Substitutions in a nanobody designed against FabG

The target is 3-oxoacyl-[acyl-carrier-protein] reductase FabG from Gammaproteobacteria: MHKYNSKILIIGSSSEIGSAIFRHAVASGYEVLGTSRRPQNEEIHLDVMSDNSVREAISMAIDKMKCIDAVIYTPAMSLDGLLHAQDIEGWHDVFNVNLFGAARVAKYLLPHFMKNRNGVIQFISSTASLRGETGATAYSCSKAAMNALVKNISNDYGRFNVRAYTVMPGYVDGGMLRHISPEKKMEFARSTALKRIADVDEIARFCVGTLSTSTYITGTSLCIDGGLGG

The starting nanobody, numbered sequentially along its chain: QVQLVESGGGVVQPGRSLRLSCAASGFINNVDVMGWYRQAPGKQRELVASILIDVDTANYADSVKGRFTISRDNSKNTMYLQMNSLKPEDTAVYYCATLRITRGGLKPRQHWGQGTQVTVSS

In silico complex, binder last:
């Protein structure tokens, strides 16, 4: 993918990771359009939990951009608690955001990518998809399903030169972890080989970098976790 | 307003080096990206190198990686592009620019210099 004239759609560009990806993509020379549930400036309104909202937002994005080269899906939701003490009905929203929202975005972009015989679908997953994280059962399950989703998209659409993969960050300073105590952050840091949690910008730089580094990345999940558990 | 003035362009032989400077005058505030762009005759303007200011991260076009280095001197409001191992394909007008990213906007607010010619020929 050429950086110049390449156009990136970022789902959830107002989040900490989403805005960092946006800034790094612009600095890398991409043309970038963002979406948000509460849009600012030229962001497109998009509620990932609503099929109609996703369909309309993708149609508008295609109209504005004419040719979308890649989409990065950043929305995420967690429901903290031990399984025996959780209300399983709350899992519905976690899956609706983390999995079904990603699937909806892919669904409405795939015909566009097929027509162009070009497209990249990147979902922000998590190492929680591969590890048991205390109190994060619904989140971990939804992120594991997201990893499986890109394998099927890659297999079914690879013949149209469509690539699909996830990025699996470990612990990142900010985002889902922005409210945890300094003591907990030190505990997370000690669990990594690098003995620190990641900066949001190094994760964002990696996400953007994978768009142009190779034309052969697909059907896989890319881990960037500082050697967590190692 | 911000005024950007490029200097250091010229005619050089292949394999030689040039150092471009971009001096900023006037008020520089809320700039997110500083960078060098180039435009060869009949081609679109393309990114050469940039710095994302608040995290001091440099980005390079694939065609110049390992040969060009972007840097800045905040005390002088000056940005530099060190261009080594120049090739005829590097012949272009080189522009410095500043970009201010609006959250989620498609087009950042931009300020551009007038450009400086770099010609690489035998």
């Amino acid at each position: 993918m050429h950086k110049y004239n390449s156009k990136i759609l970022i789902i959830g560009s107002s989040s900490e990771i989403g805005s960092a990806i946006f800034r790094h993509a612009v600095a890398s020379g991409y043309e970038v359009l963002g979406t948000s549930r509460r849009p600012q400036n030229e962001e497109i309104h998009l509620d990932v939990m609503s099929d109609n909202s996703v369909r309309e937002a993708i149609s508008m994005a295609i109209d504005k951009m004419k040719c979308i080269d890649a989409v990065i899906y950043t929305p995420a939701m967690s429901l903290d608690g031990l399984l025996h003490a959780q209300d399983i009905e709350g899992w519905h929203d976690v899956f609706n955001v983390n999995l079904f929202g990603a699937a909806r975005v892919a669904k409405y972009l795939l015909p566009h990518f097929m027509k162009n015989r070009n497209g990249v679908i990147q979902f922000i997953s998590s190492t929680a998809s591969l590890r048991g994280e205390t109190g994060a059962t619904a989140y971990s399950c939804s992120k594991a399903a997201m990893n499986a989703l890109v394998k099927n998209i890659s297999n079914d659409y690879g013949r149209f030169n469509v690539r699909a993969y996830t990025v699996m960050p470990g612990y990142v300073d900010g985002g889902m972890l922005r409210h945890i105590s300094p003591e907990k952050k030190m505990e997370f840091a000690r669990s990594t080989a690098l003995k620190r949690i990641a900066d949001v910008d190094e994760i964002a730089r990696f996400c953007v970098g994978t768009l142009s580094t190779s034309t052969y990345i697909t059907g896989t999940s890319l881990c960037i976790d500082g050697g967590l558990g190692g | 307003q911000v005024q950007l003035v490029e200097s250091g362009g010229g005619v050089v032989q292949p394999g030689r080096s040039l150092r471009l400077s971009c001096a900023a005058s006037g008020f520089i505030n809320n700039v997110d990206v500083m960078g060098w762009y180039r435009q060869a005759p009949g081609k679109q303007r393309e990114l050469v190198a940039s710095i994302l200011i608040d995290v001091d991260t440099a980005n390079y076009a694939d065609s110049v990686k390992g040969r060009f280095t972007i840097s800045r001197d905040n005390s002088k409001n000056t940005m530099y592009l060190q261009m080594n191992s120049l090739k005829p394909e590097d012949t272009a007008v080189y522009y410095c620019a500043t970009l201010r990213i609006t959250r989620g906007g498609l087009k950042p607010r931009q300020h551009w210099g007038q450009g400086t010619q770099v010609t690489v020929s035998s």

Nothing here is measured; every structure and outcome is a computed prediction.

1. Binder Thr102, in CDR3, only grazes target Phe22 and Asn41. Does the nanobody attach better after p.Thr102Lys? Prediction: Yes, it attaches better in the model, and the substitution is kept. Lys102 still just brushes Phe22, but binder Gly104 gains a backbone hydrogen bond to target Gly34, and binder Leu106 meets target Glu31. The benefit may come from the loop resettling.

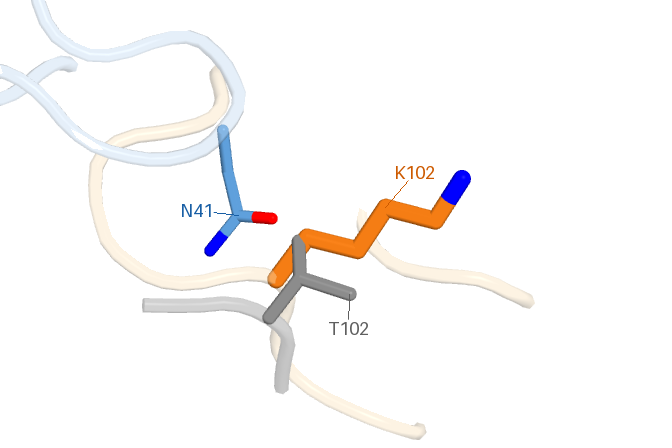
p.Thr102Lys near target Asn41, with the old side chain gray, the new one orange and the target blue. Throughout, dashed lines are the polar contacts of just the one model drawn; a bond that most other predictions lack is treated as absent in the text.

2. In CDR2, Asn59 hydrogen-bonds to target Ser28. Could p.Asn59Leu boost binding? Prediction: No, it is expected to reduce binding, so Asn59 stays. Leucine rests against target Ala27 and Arg205 but cannot supply that hydrogen bond, which probably matters. Other contacts also go, including binder Ala58's backbone bond to Arg205.

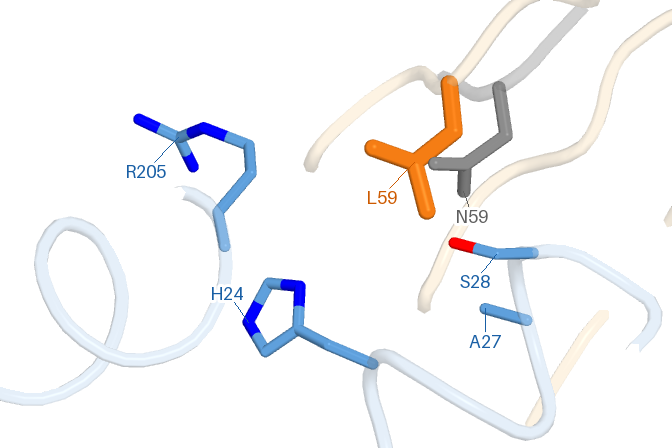
p.Asn59Leu with target His24, Ala27, Ser28 and Arg205.

3. CDR2's Leu52 lies against target Arg23, His24 and Ala27, while CDR3's Leu99 skims target Val26. Does p.Leu52Val/p.Leu99Tyr reduce affinity? Prediction: Yes, computed affinity falls sharply, and the pair is dropped. No reliable binding arrangement emerges. Valine may be too short to reach the target helix, or tyrosine too bulky; this mutant cannot separate the two.

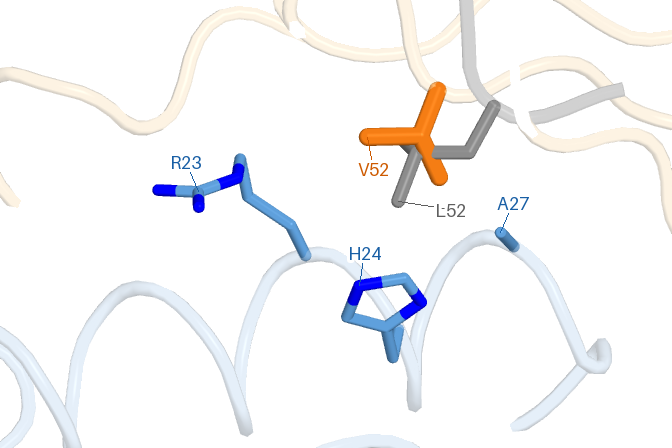
p.Leu52Val with target Arg23, His24 and Ala27.

4. CDR2's Thr57 touches target His24 and Arg205, and CDR3's Gly104 bonds to the backbone of target Gly34. Is p.Thr57Ser/p.Gly104Met an upgrade or a downgrade? Prediction: A large downgrade in modelled binding, and neither substitution is kept. The nanobody's placement becomes uncertain. Losing threonine's methyl group may weaken packing, or methionine may crowd the loop.

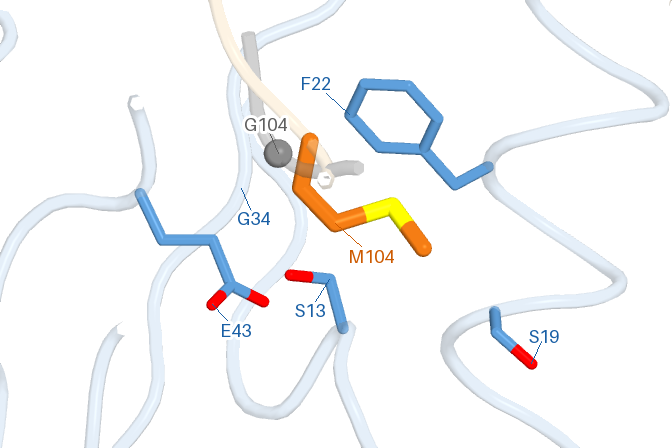
p.Gly104Met with target Ser19, Phe22 and Gly34.

5. Val55 of CDR2 leans on target Asp201. Relative to the best design so far, is p.Val55Asn tighter or looser? Prediction: Far looser in the model, so valine remains. With no dependable structure to inspect, we can only infer that a polar amide substitutes poorly for valine's compact, nonpolar surface, even beside a charged residue.

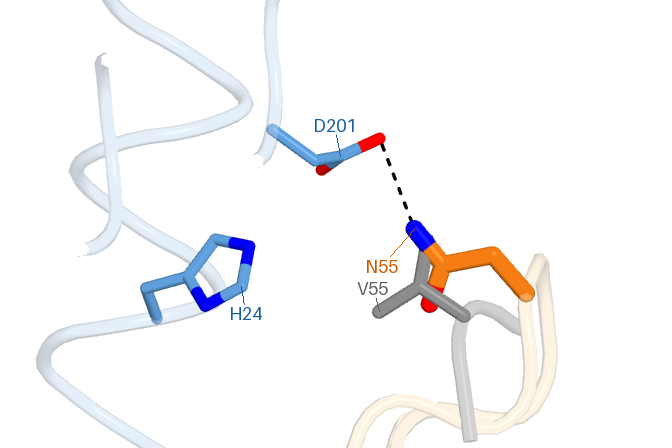
p.Val55Asn with target His24 and Asp201.

6. CDR2's Asp54 forms a salt bridge with target Arg23, and its Asn59 bonds to target Ser28. Does the binder attach better after p.Asp54Ser/p.Asn59Arg? Prediction: No, it is expected to attach less well, and both are discarded. Ser54 hardly reaches Arg23, and binder Thr57 loses its packing. Arg59 hydrogen-bonds to target His24 and Ser28 but sits near positively charged target Arg205. Repulsion, the missing bridge or both may outweigh those bonds.

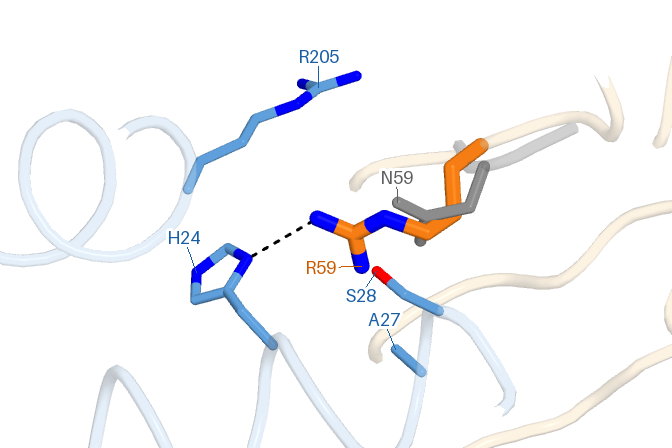
p.Asn59Arg with target His24, Ser28 and Arg205.

7. In CDR3, Ile101 nestles against target Phe22, Arg23 and Val26, while Arg103 contacts target Glu43. Could p.Ile101Arg/p.Arg103Lys strengthen binding? Prediction: No, computed binding drops steeply, and the mutant is set aside. The complex cannot be modelled with confidence. Placing a charge on a largely nonpolar patch beside Arg23 is a plausible cause, though neither substitution is tested alone.

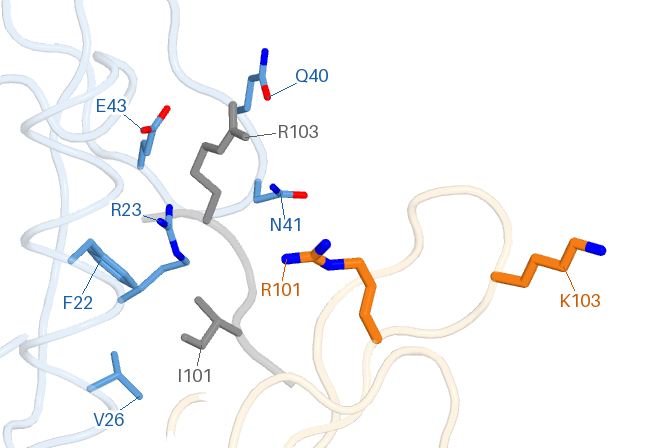
p.Ile101Arg/p.Arg103Lys overlaid on the earlier design's pose, with target Phe22, Arg23, Val26 and Glu43.

8. CDR3's Gly105 lightly brushes target Phe22, Val32, Leu33 and Glu42. Its neighbour Leu106 presses against target Glu31, Leu33 and Met65, with a backbone bond to Glu42. Does p.Gly105Ala/p.Leu106Glu reduce affinity? Prediction: Yes, it greatly reduces modelled affinity and is not adopted. No trustworthy placement results. Glutamate may be unwelcome among nonpolar side chains and beside Glu31, although alanine arrives with it.

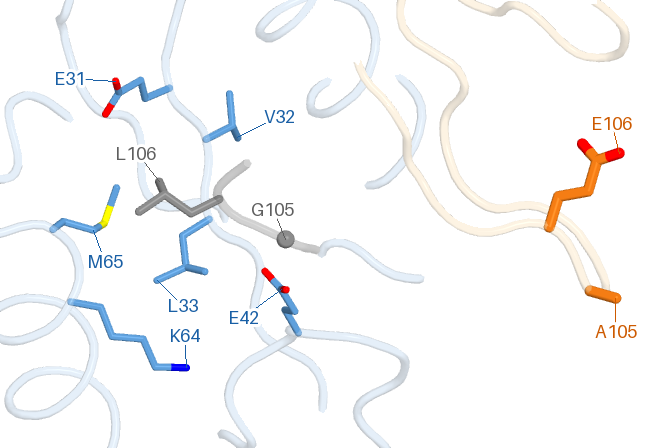
p.Gly105Ala/p.Leu106Glu overlaid on the earlier design's pose, with target Glu31, Leu33, Glu42 and Met65.

9. Ser50 of CDR2 hydrogen-bonds to the backbone of target Ala27. Is p.Ser50Lys an upgrade or a downgrade? Prediction: A severe downgrade in computed binding, so serine stays. The new contacts are uncertain, but a long, charged lysine probably cannot fit where a small hydroxyl approaches the target's main chain.

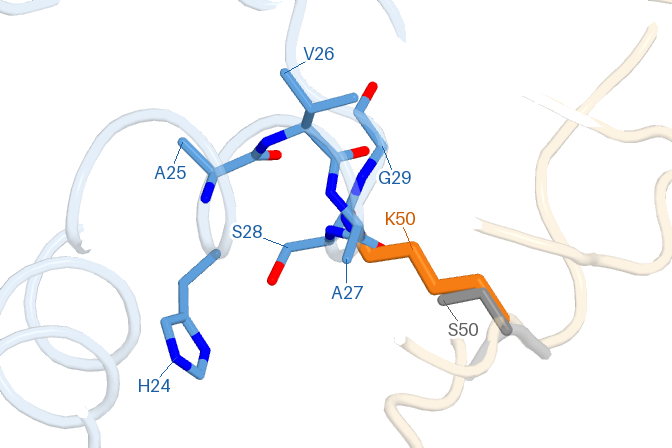
p.Ser50Lys overlaid on the earlier design's pose, with target His24 through Gly29.

10. Binder Arg103 rests on target Glu43. Compared with the best design so far, is p.Arg103Ile tighter or looser? Prediction: Much tighter in the model, and it joins Lys102. Isoleucine settles against target Ser13, Ser19 and Arg23, although binder Ala58 loses its bond to target Arg205. A branched, uncharged side chain probably covers this patch well without repelling Arg23.

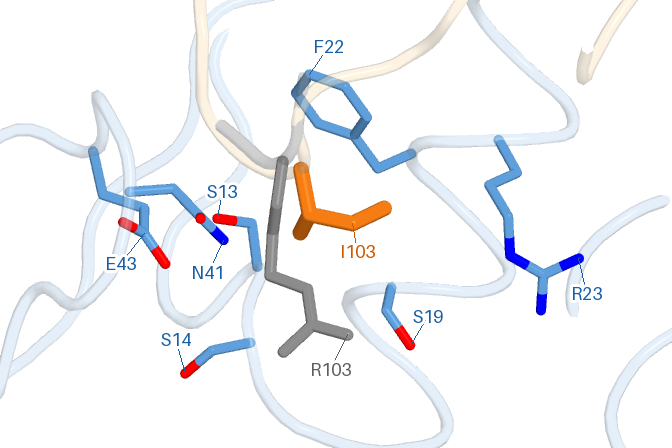
p.Arg103Ile with target Ser13, Ser19, Arg23 and Glu43.

11. Binder Ile103 now occupies that patch, and Gly104 still bonds to target Gly34. Does the nanobody attach better after p.Ile103Gln/p.Gly104Tyr? Prediction: No, it is expected to attach far less well, and the pair is rejected. Gln103 shifts to target Asn41, while Tyr104 covers target Ser19, Phe22 and Arg23, hydrogen-bonding to the last. Binder Lys107 gains a salt bridge to target Glu31 as binder Lys102 loses one it had formed with target Glu42. The new contacts apparently cannot replace the old arrangement.

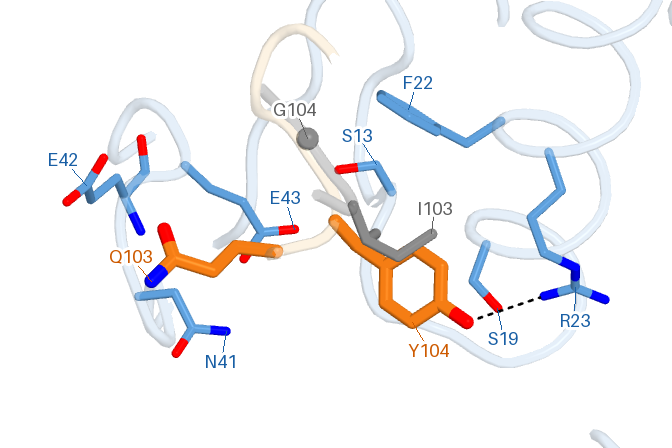
p.Ile103Gln/p.Gly104Tyr with target Ser19, Phe22, Arg23 and Asn41.

12. Binder Leu106 sits against target Glu31, Leu33 and Met65. Could p.Leu106Asp boost binding? Prediction: No, modelled binding weakens greatly, so leucine is retained. Aspartate scarcely reaches target Val32 and Leu33, and binder Thr57 parts from target Arg205. Together with mutant 8, this suggests the site needs nonpolar bulk rather than negative charge.

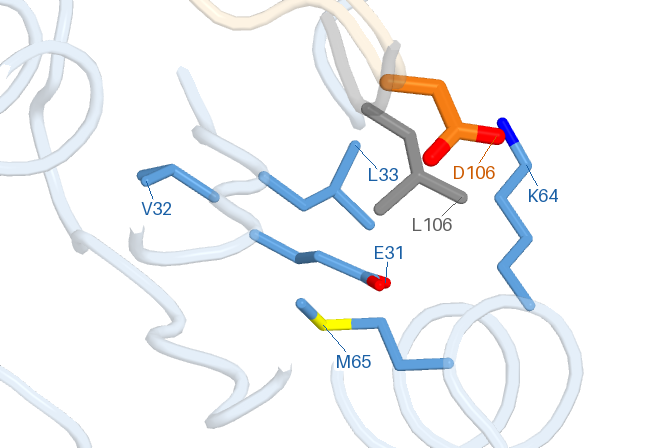
p.Leu106Asp with target Glu31, Leu33 and Met65.

13. Binder Gly104 holds its backbone bond to target Gly34, while binder Gly105 makes only glancing contacts. Does p.Gly104Gln/p.Gly105Gln reduce affinity? Prediction: Yes, expected affinity falls a long way, and neither is carried forward. No convincing complex forms. Two glutamines may overcrowd the loop or prevent a bend that glycine allows.

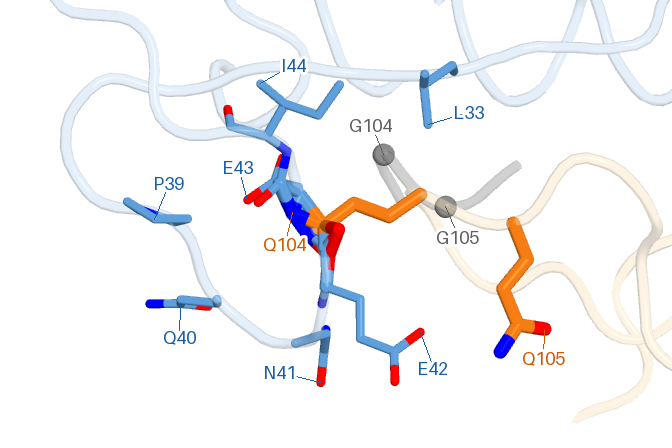
p.Gly104Gln/p.Gly105Gln with target Leu33, Asn41, Glu42 and Glu43.

14. In CDR3, Gly105 skims target Phe22, Val32, Leu33 and Glu42, while binder Arg109 has no lasting target contact. Is p.Gly105Ala/p.Arg109Asp an upgrade or a downgrade? Prediction: An upgrade in computed binding, and both are kept. Ala105 packs against Glu42, and binder Ile103 gains a backbone hydrogen bond to target Asn41. Alanine may fill a small gap or steady the loop. Asp109 makes no steady target contact either, so contacts cannot explain any part it plays.

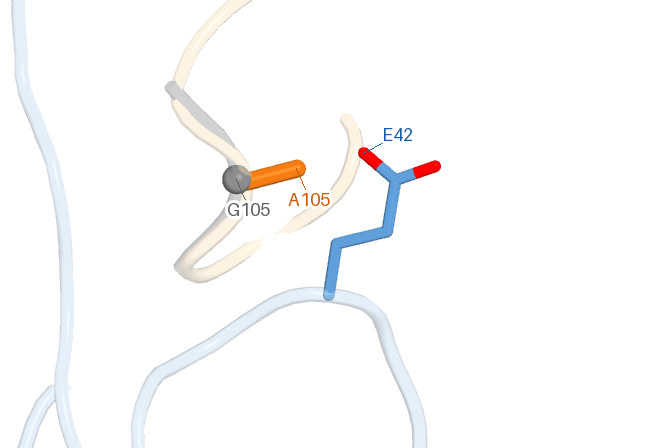
p.Gly105Ala with target Glu42.

The best design overall, p.Thr102Lys/p.Arg103Ile/p.Gly105Ala/p.Arg109Asp, has a confidently modelled interface and is predicted to bind far better than the start: QVQLVESGGGVVQPGRSLRLSCAASGFINNVDVMGWYRQAPGKQRELVASILIDVDTANYADSVKGRFTISRDNSKNTMYLQMNSLKPEDTAVYYCATLRIKIGALKPDQHWGQGTQVTVSS

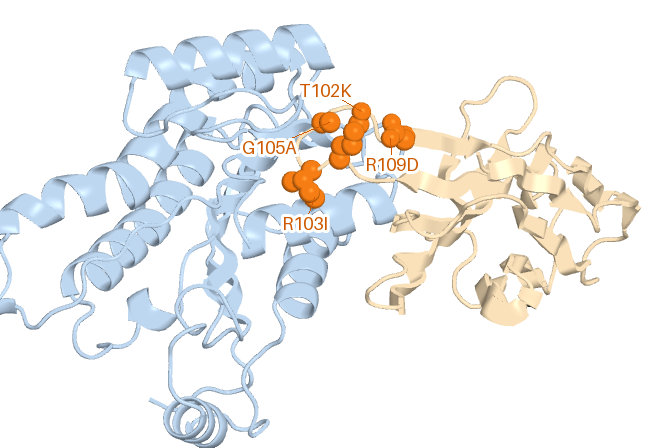
The final complex, with the target pale blue, the binder pale orange and side chains that differ from the start as orange spheres.

What, then, does FabG want from a binder? Along the target helices bearing Arg23 to Ser28 and Asp201 to Arg205, the predictions favor keeping CDR2's small Ser50, nonpolar Leu52 and Val55, acidic Asp54, compact Thr57 and hydrogen-bonding Asn59. Of these, only positions 50, 55 and 59 are tested singly.

In CDR3, they favor hydrophobic side chains: Ile101 and Ile103 around target Phe22 and Arg23, and Leu106 against target Leu33 and Met65. They also favor lysine at binder position 102, which ends up paired with target Glu42, glycine at 104, and alanine at 105 together with aspartate at 109. They disfavor acids at 106, lysine at 50, asparagine at 55 and leucine at 59. Judging from paired substitutions only, they also disfavor bulk at 104 and arginine at 59 or 101, close to the target's own arginines.